# Reading a Minibinder's Interface with an ABC Transporter Subunit

How does a small helical protein cover an oily patch that has charges scattered all around it? Nonpolar side chains gain from being buried together, but a charged group buried without a partner pays dearly for the water it loses. Our site, on the ATP-binding protein of an organic solvent tolerance ABC transporter, poses this problem by mixing aromatic and aliphatic residues with acids and bases.

Target sequence: MIRLVDVHKSFGSQVVLDGLTMEIPEGKITAVIGPSGEGKSVLLKHMIGLMKPDRGEVFVEGENITTMRRYQMNRVWEKFGMLFQNAALFDSLTVFENVAFPLEEKTHLSRSEISDRVHDALEHVGLRNVDKKFPDELSGGMKKRVGLARALLLNPRIILFDEPTTGLDPIICRAIHELIRETHERFGYTAVIVSHEIPEIFDISENVAMLYRGKIIEQGTSEDIRRSEHPVVRQFISGSLEGPIQFI

Starting binder, 71 residues: RRYSAEAARRYFRFLFPVYQFLKDEGLLSLVFRPEDADPRDAELIRRLVDALRRGIPDRFVRLVEEEARRQ

Modelled complex:
């Protein structure tokens, strides 16, 4: 589905991706884990083609997006949905208006057709009777559900989740992970989840990759990662303060 | 009428994910002070600033400016 080959990215003296190679298998949930500040968000921006590598290549569905011109990239961007830590809703718009916003670009849909699709999307994320609410009237978990409904609306091939549960209490975190699992099973999208919620993310992830110092240092099933003998991986997943990862 | 509806749709497809990343990261107000952006964010901020100057798509641009003032 997505393939990165020897990807390098720096910002002045800050090396963020340093020869990164990885594959995201189609139709599976892949978790990308690693310490905070290791460039997980920069990695997502490369996968969707919002950021170009200094060297290396990125492929989406077999197409090299690294060499695409901007007009070609429009069809690539249509393949992606996004869910963010803070949901990235328009605070000035209602729930209905937020979910409908991507669809309003289609001048051929009637208001009733837009309404039907919006309500269907909200129902799939377990929300009813919230149309007229604004984001500040929603719980953090409800904001995530609205954000996911918006992301699902155009039937994306790929959904990128950027820290979808960070800052939520444990019960809400579990609920959001279950929502991701259920919608993934129902809609069959390829998912990439950037997270540091260990071990909880392993319950829904079929494939796990660890990002450290600009590289994928290990990738495998959640069981492979749980059993890893790599010192950095072991320290990270155990939460130990002792090991090669420095916390300052 | 400088831009067609089709052109506006093309800009939206690119700009919406840019908006979403910047909004989520708490960086949207940097459209008013783009020189203050961290190097990692400077390109995305620049692209959004360019959209604000062009006013395209009009509704999206107005919403983004309002959200940036709130943040």
């Amino acid at each position: 589905m997505i393939r990165l080959v020897d990807v390098h990215k720096s910002f002045g003296s800050q090396v963020v991706l340093d020869g990164l190679t990885m594959e995201i298998p189609e139709g599976k949930i892949t978790a990308v884990i690693g310490p905070s500040g290791e460039g997980k968000s920069v990695l997502l921006k490369h996968m969707i083609g919002l950021m170009k590598p200094d060297r290396g290549e990125v492929f989406v569905e077999g197409e090299n997006i690294t060499t695409m011109r901007r007009y070609q990239m429009n069809r690539v961007w249509e393949k992606f949905g996004m869910l963010f830590q803070n949901a990235a809703l328009f605070d000035s718009l209602t729930v209905f208006e937020n979910v409908a916003f991507p669809l309003e670009e289609k001048t051929h849909l009637s208001r009733s057709e837009i309404s039907d699709r919006v309500h269907d999307a909200l129902e799939h994320v377990g929300l009813r009777n919230v149309d007229k609410k604004f984001p500040d009237e929603l719980s953090g978990g409800m904001k995530k559900r609205v954000g996911l409904a918006r992301a699902l609306l155009l039937n994306p091939r790929i959904i990128l989740f950027d820290e979808p549960t960070t800052g939520l209490d444990p019960i809400i975190c579990r609920a959001i992970h279950e929502l991701i699992r259920e919608t993934h099973e129902r809609f069959g999208y390829t998912a990439v989840i950037v997270s540091h919620e260990i071990p909880e993310i392993f319950d829904i992830s079929e494939n796990v990759a660890m990002l450290y110092r600009g590289k994928i240092i290990e990738q495998g099933t959640s069981e492979d990662i749980r059993r890893s003998e790599h010192p950095v991986v072991r320290q990270f997943i155990s939460g130990s303060l002792e090991g090669p990862i420095q916390f300052i | 009428r400088r831009y067609s509806a089709e052109a506006a749709r093309r800009y939206f497809r690119f700009l919406f994910p840019v908006y979403q990343f910047l909004k989520d990261e708490g960086l949207l107000s940097l459209v008013f002070r783009p020189e203050d952006a961290d190097p990692r964010d400077a390109e995305l901020i620049r692209r959004l600033v360019d959209a604000l100057r062009r006013g395209i798509p009009d509704r999206f641009v107005r919403l983004v400016e309002e959200e940036a003032r709130r943040q």

Every structure and every effect on binding here comes from computer prediction, and none is measured. In each round a script edits the template, meaning the best binder so far, and we compare the variant with it. Edited positions always belong to the binder.

## Round 1: R to E at position 13, L to A at position 63

On the binder's first helix, R13 touches target N74 and forms a salt bridge with target E78. On its fourth helix, L63 rests against target F90, L93 and F101. Does the variant show enhanced predicted affinity?

No, greatly diminished, and the template stays. The variant cannot be placed reliably, so its contacts are unknown. Plausibly glutamate repels E78 and alanine leaves a hole in an oily cluster, but we cannot divide the blame.

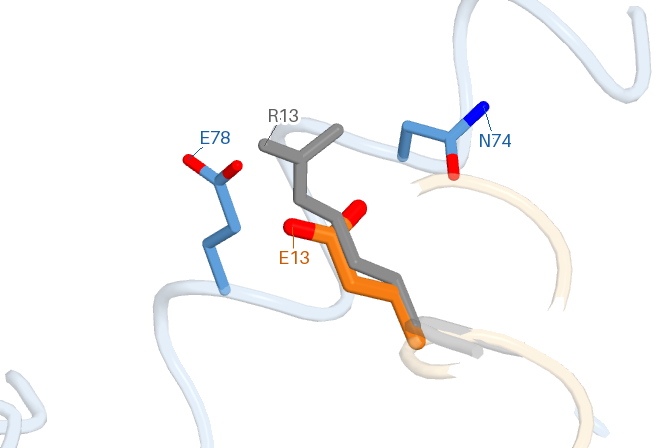
R to E at position 13, overlaid on the earlier pose near target N74 and E78, with the old side chain gray, the new one orange and target residues blue. Each close-up shows one of several predicted models, with close polar atoms joined by dashes; the text counts only contacts that most of the models share.

## Round 2: F to Y at position 14, D to S at position 24

Both sit on helix 1. F14 touches target L50, R70 and W77. D24 touches target F84 and hydrogen-bonds to target Q85 and N86, close to the target's acidic D162. What is the predicted consequence for binding?

Improvement, and this variant becomes the template. Y14 keeps R70 and W77, while S24 keeps only F84. Binder K23 gains a backbone hydrogen bond to target N86, and binder R47 bonds to the target's L50 backbone. Removing an acid near D162 may outweigh the lost hydrogen bonds, although binder E25 now approaches that charge and the tyrosine may contribute too.

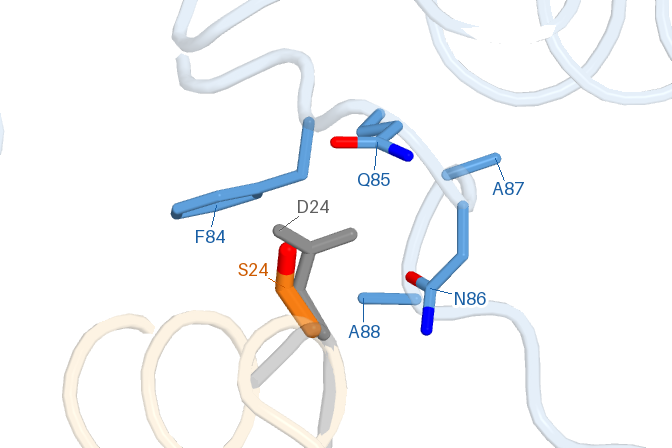
D to S at position 24, with target F84, Q85 and N86.

## Round 3: R to L at position 13, R to S at position 47

R13 pairs with target E78 but also lies near the target's positive K106. R47, on helix 3, has its new bond to the target's L50 backbone. Would these swaps be an upgrade?

Yes, a predicted upgrade, and we carry both forward. L13 nestles against target N74, W77, E78 and K106, while S47 has no lasting contact. Binder Y14 reaches target L50, binder P17 reaches target I48, and binder E25 no longer crowds target D162. Leucine probably suits a pocket lined by a tryptophan and the stems of charged residues, where either charge would meet its like. Neither edit is isolated, however.

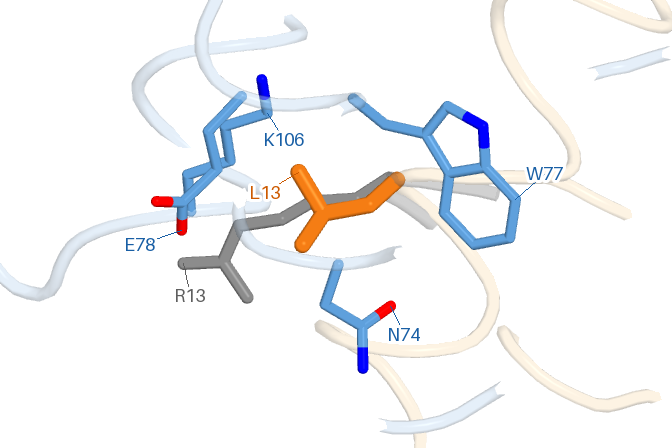
R to L at position 13, with target N74, W77, E78 and K106.

## Round 4: P to H at position 17, L to Q at position 27

P17, in helix 1, lies against target I48 and L50. L27, in helix 2, makes no consistent contact. Does the variant hold the target any differently?

Not really; the prediction is much as before, and the template stays. H17 keeps both neighbors, adds target W77 and hydrogen-bonds to its backbone. Q27 remains uninvolved. Extra contacts need not pay, perhaps because a buried polar group gives up bonds to water.

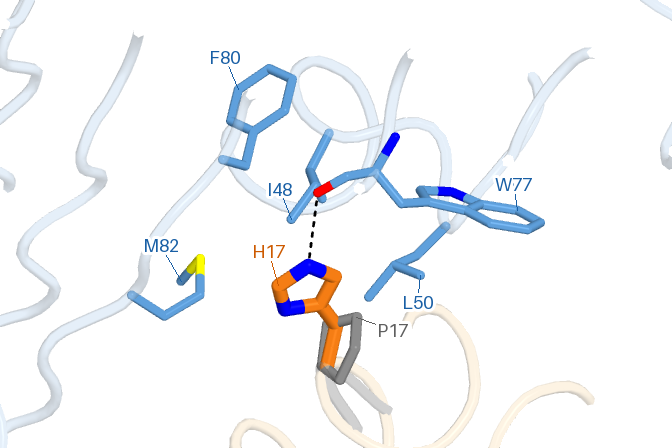
P to H at position 17, with target I48, L50 and W77.

## Round 5: A to T at position 51, E to A at position 66

A51, on helix 3, has no regular partner on the target, and E66, on helix 4, only grazes target S92. In which direction do these edits push predicted binding?

Downward, so we keep the template. Neither new residue engages the target, and the contacts do not explain the decline. Threonine favors helices less than alanine does, so an effect on the binder's own fold is possible.

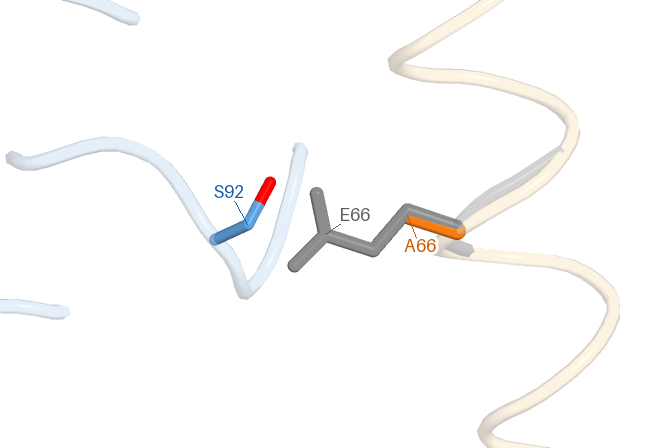
E to A at position 66, with target S92.

## Round 6: R to K at position 9, A to T at position 51

R9, early in helix 1, forms a salt bridge with target E78 and leans on target K106. A51 again has no partner. Is predicted affinity enhanced?

No, diminished, and the template stands. K9 merely brushes target E105 and K106, and T51 makes no stable contact. Lysine keeps the charge but loses the bridge, perhaps for want of arginine's reach. Yet T51 appears in both this decline and the previous one, so it is equally suspect.

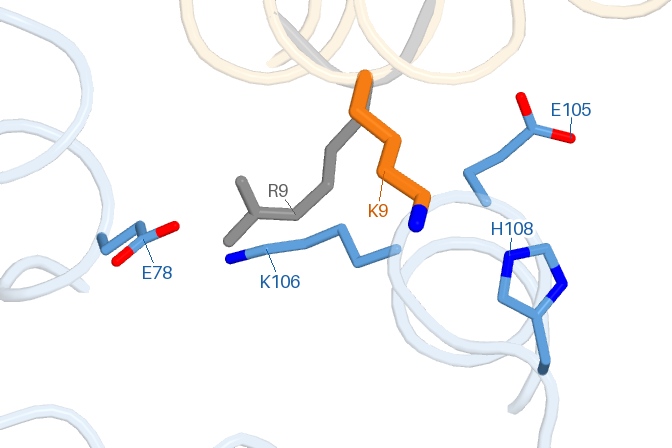
R to K at position 9, with target E78, E105 and K106.

## Round 7: Y to R at position 14, P to V at position 39

Y14 rests on target L50 and W77, while P39, on helix 3, skims target F11. What verdict describes the predicted effect?

None, so the template remains. R14 keeps W77 but trades L50 for the target's like-charged R70, and V39 settles against F11. Either both edits matter little, or a small gain offsets a small loss.

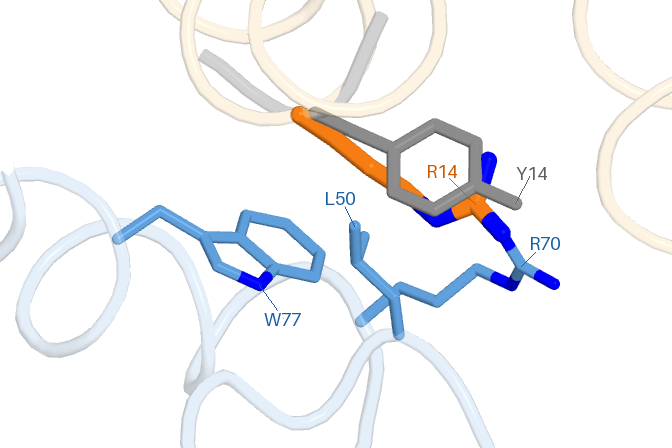
Y to R at position 14, with target L50, R70 and W77.

## Round 8: S to Q at position 24, E to L at position 67

S24 touches target F84. E67, on helix 4, lies against target F90 and D91 and hydrogen-bonds to the backbone of D91 and S92, despite sharing D91's charge. Suppose we make both swaps: is that an upgrade?

No, a severe predicted downgrade, and we discard it. No trustworthy bound arrangement emerges. Leucine's side chain cannot accept hydrogen bonds, which may cost more than the relief from repulsion gains, and glutamine may be too large at 24.

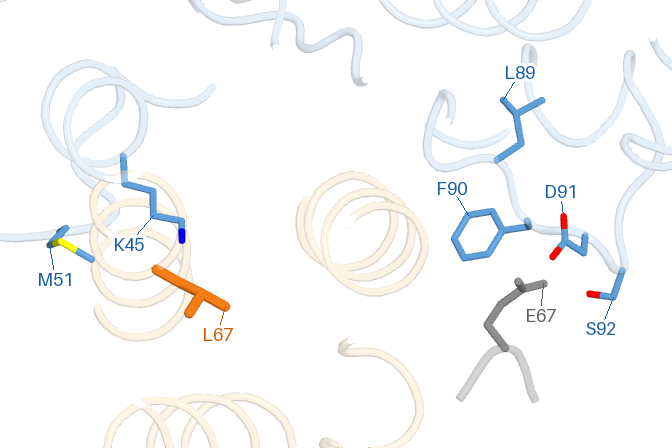
E to L at position 67, overlaid on the earlier pose near target F90, D91 and S92.

## Round 9: R to M at position 59, L to F at position 63

On helix 4, R59 touches target F101 and forms salt bridges with target E104 and E105. L63 sits among target F90, L93 and F101. Does the binder's grip change?

Yes, it is predicted to loosen greatly, and the template stays. M59 loses its hold on the target, while F63 keeps leucine's neighbors. Binder F16, V18 and F21 also lose some packing. The missing bridges are a likely cause, though the bulkier ring could be nudging the binder aside.

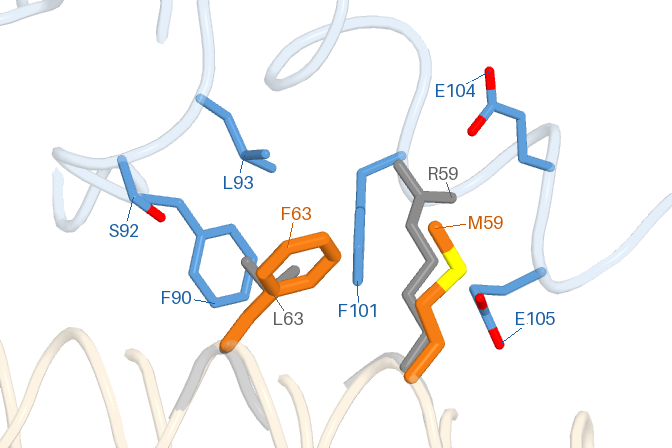
L to F at position 63 and R to M at position 59, with target F90, L93, F101, E104 and E105.

## Round 10: R to E at position 9, S to V at position 24

R9 pairs with target E78 beside target K106, and S24 meets target F84. Which way does predicted binding move?

Sharply downward, leaving the template in place. E9 forms a bridge with K106 instead, and V24 still touches F84. However, binder K23 loses its backbone bond to target N86, and binder V18 and F21 lose some packing. Perhaps the new bridge is a poor substitute, or branched valine fits badly beside the target's loop.

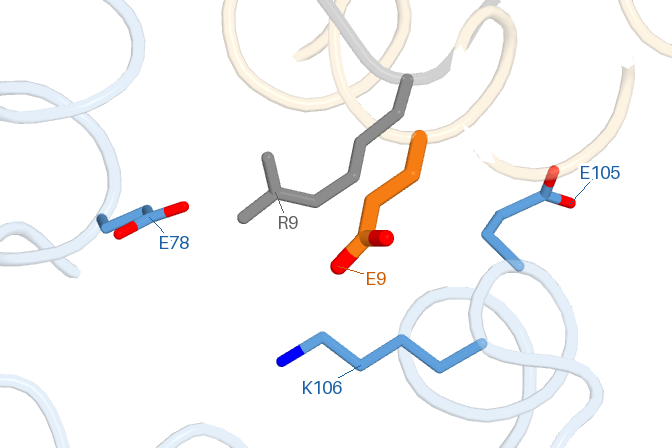
R to E at position 9, with target E78, E105 and K106.

## Round 11: Q to I at position 20, R to K at position 40

Q20, on helix 1, lies against target M82, F84 and A88. R40, on helix 3, rests on target F11. Does the variant show enhanced predicted affinity?

No, comparable, so the template is unchanged. I20 and K40 keep the same partners. Binder P17 and Y19 gain some packing, while binder K23 loses its bond to target N86. Position 20 seems to supply mainly shape, which isoleucine can also offer.

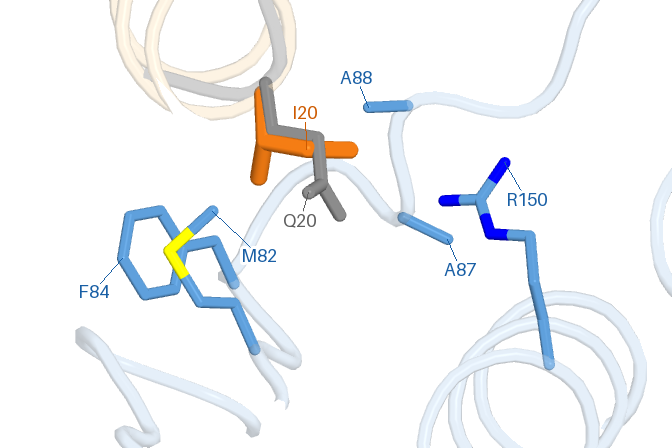
Q to I at position 20, with target M82, F84 and A88.

## Round 12: R to Q at position 10, R to K at position 40

R10, on helix 1, touches target N74, and R40 touches target F11. What is the predicted consequence?

None, and we keep the template. Both contacts survive. Neither arginine forms a salt bridge across this interface, which probably explains why other long polar side chains will serve.

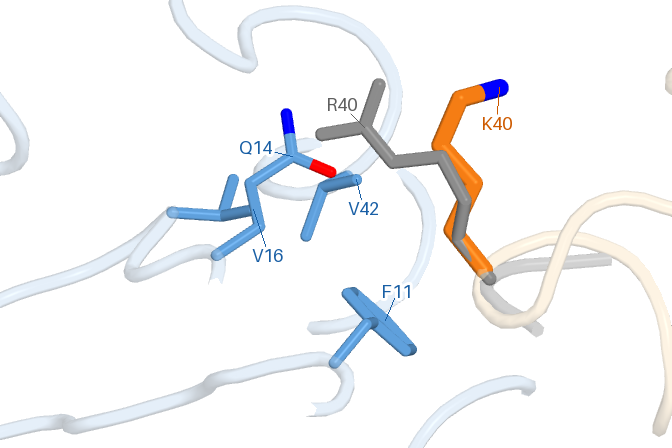
R to K at position 40, with target F11 and Q14.

## Round 13: Q to A at position 20, E to K at position 67

Q20 covers target M82, F84 and A88, while E67 bonds to the target backbone at D91 and S92. Would this pair be an upgrade?

No, a large predicted downgrade, with the binder's placement left uncertain. The template stays. Lysine might look attractive beside D91, but it cannot accept hydrogen bonds from backbone amides. Alanine may also leave a gap at 20.

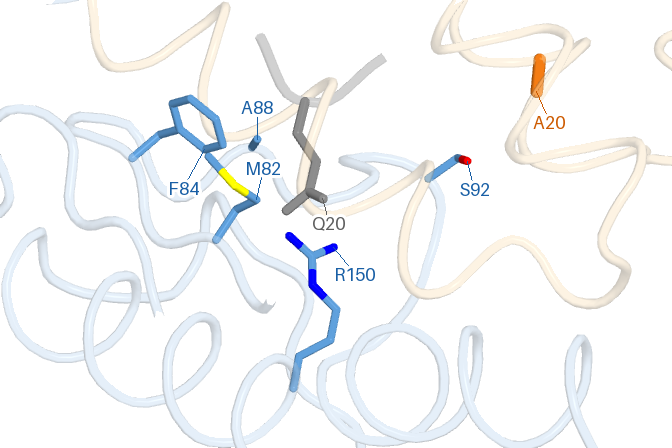
Q to A at position 20, overlaid on the earlier pose near target M82, F84 and A88.

## Round 14: Q to H at position 20, E to Q at position 25

Q20 contacts target M82, F84 and A88. E25, further along helix 1, hydrogen-bonds to target S41 and forms a salt bridge with target K45. Does the variant hold on any differently?

Yes, its predicted hold is far weaker, and we set it aside. H20 keeps its neighbors, though binder F21 loses target M82. Q25 keeps the S41 bond but cannot form the bridge. The lost charge is a plausible cause, as is the rigid ring at 20.

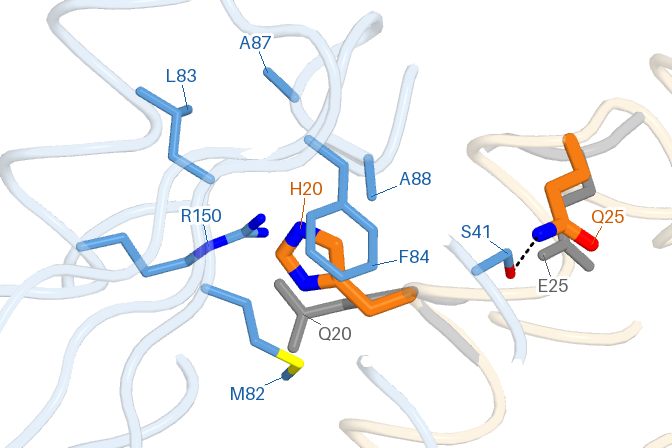
Q to H at position 20 and E to Q at position 25, with target S41, M82, F84 and A88.

## Round 15: F to M at position 21, E to K at position 67

F21, on helix 1, fits among target L44, K45, L50, M82 and F84. E67 holds the target's loop at D91 and S92. Where do these edits push predicted binding?

Far downward, so the template remains. The complex is too uncertain to read contacts from. Flexible methionine may fill the pocket less well than a ring. Every variant lacking E67 has fared this way, which implicates that residue, although each carries a second edit.

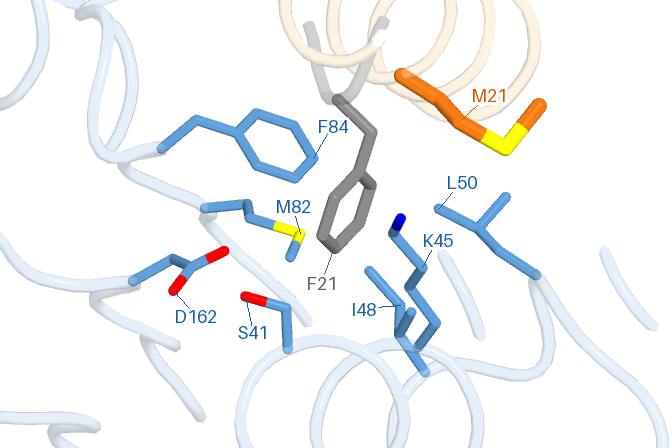
F to M at position 21, with target K45, L50, M82 and F84.

## Round 16: P to M at position 17, L to I at position 63

P17 touches target I48 and L50, and L63 touches target F90, L93 and F101. Is predicted affinity enhanced?

No, comparable, and the template stands. I63 keeps the whole cluster. M17 adds target W77, while binder R10 and L13 lose target N74. Position 17 apparently has room to spare, and 63 accepts another side chain of leucine's size.

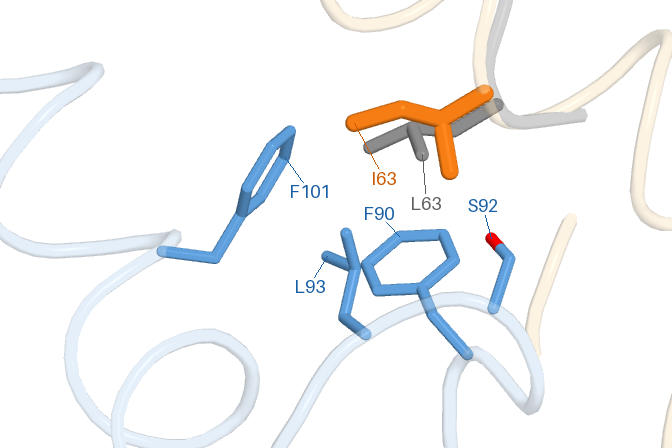
L to I at position 63, with target F90, L93 and F101.

## Round 17: L to W at position 13, F to Y at position 60

L13 sits among target N74, W77, E78 and K106. F60, on helix 4, rests against target F90 and F101. What verdict sums up the predicted effect?

Decline, so we keep the template. W13 reaches target L154 but leaves N74. Y60 hydrogen-bonds to target E105 but leaves F90, and binder Y19 loses its bond to the target's L89 backbone. The larger side chains may be displacing good contacts, though we cannot say which edit matters more.

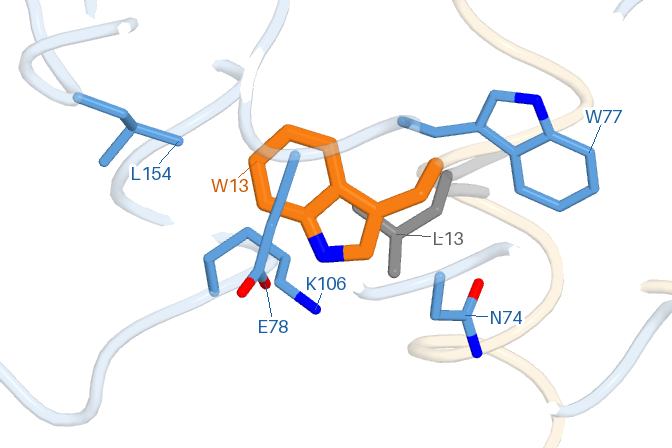
L to W at position 13, with target W77, E78, K106 and L154.

## Round 18: Y to F at position 19, L to M at position 63

Y19, on helix 1, touches target F90 and hydrogen-bonds to the target's L89 backbone. L63 meets target F90, L93 and F101. Would these swaps be an upgrade?

No, more of a wash in the prediction, and the template stays. F19 gives up the hydrogen bond but keeps F90, and M63 keeps leucine's partners. Nonpolar coverage of F90 seems to matter more than the hydroxyl.

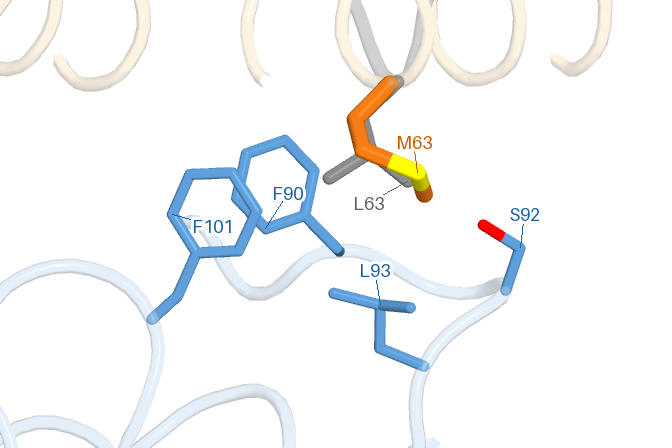
L to M at position 63, with target F90, L93 and F101.

## What does this target want?

The best design is the template from round 3, carrying R to L at position 13, F to Y at position 14, D to S at position 24 and R to S at position 47. Its modelled interface is confident, and it is predicted to bind far better than the start.

Final binder: RRYSAEAARRYFLYLFPVYQFLKSEGLLSLVFRPEDADPRDAELIRSLVDALRRGIPDRFVRLVEEEARRQ

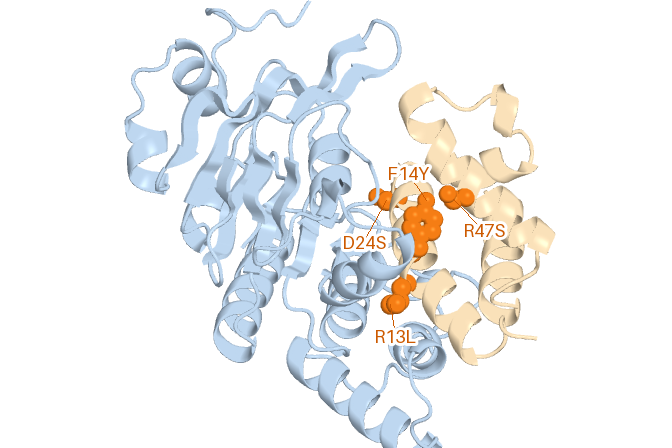
The final complex, with the target pale blue, the binder pale orange and side chains that differ from the start as orange spheres.

Helices 1 and 4 carry most of the interface. Since edits come in pairs, advice on any single position is an inference. The predictions favor a nonpolar core, with binder F21 in the pocket around target L50, M82 and F84, and binder F12, F16, Y19 and F60 over the patch formed by target F90, F101 and P102. They favor leucine at binder position 13, a medium nonpolar side chain such as leucine, isoleucine or methionine at 63, glutamine or isoleucine at 20, and small, neutral serine at 24.

Around that core, they favor keeping well-placed charges: binder R9 for target E78, binder E25 for target K45, binder R59 for target E104 and E105, and especially binder E67 for the target backbone at D91 and S92. Binder positions 10, 14, 17 and 40 appear more forgiving.

The predictions argue against giving up those polar anchors, putting an acid or a very large ring at 13, and greatly shrinking or enlarging 63. They also cast doubt on larger side chains at 24 and on threonine at 51. Here they favor side chains that fit their pockets and charges that have partners, and added contacts alone bring no reliable gain.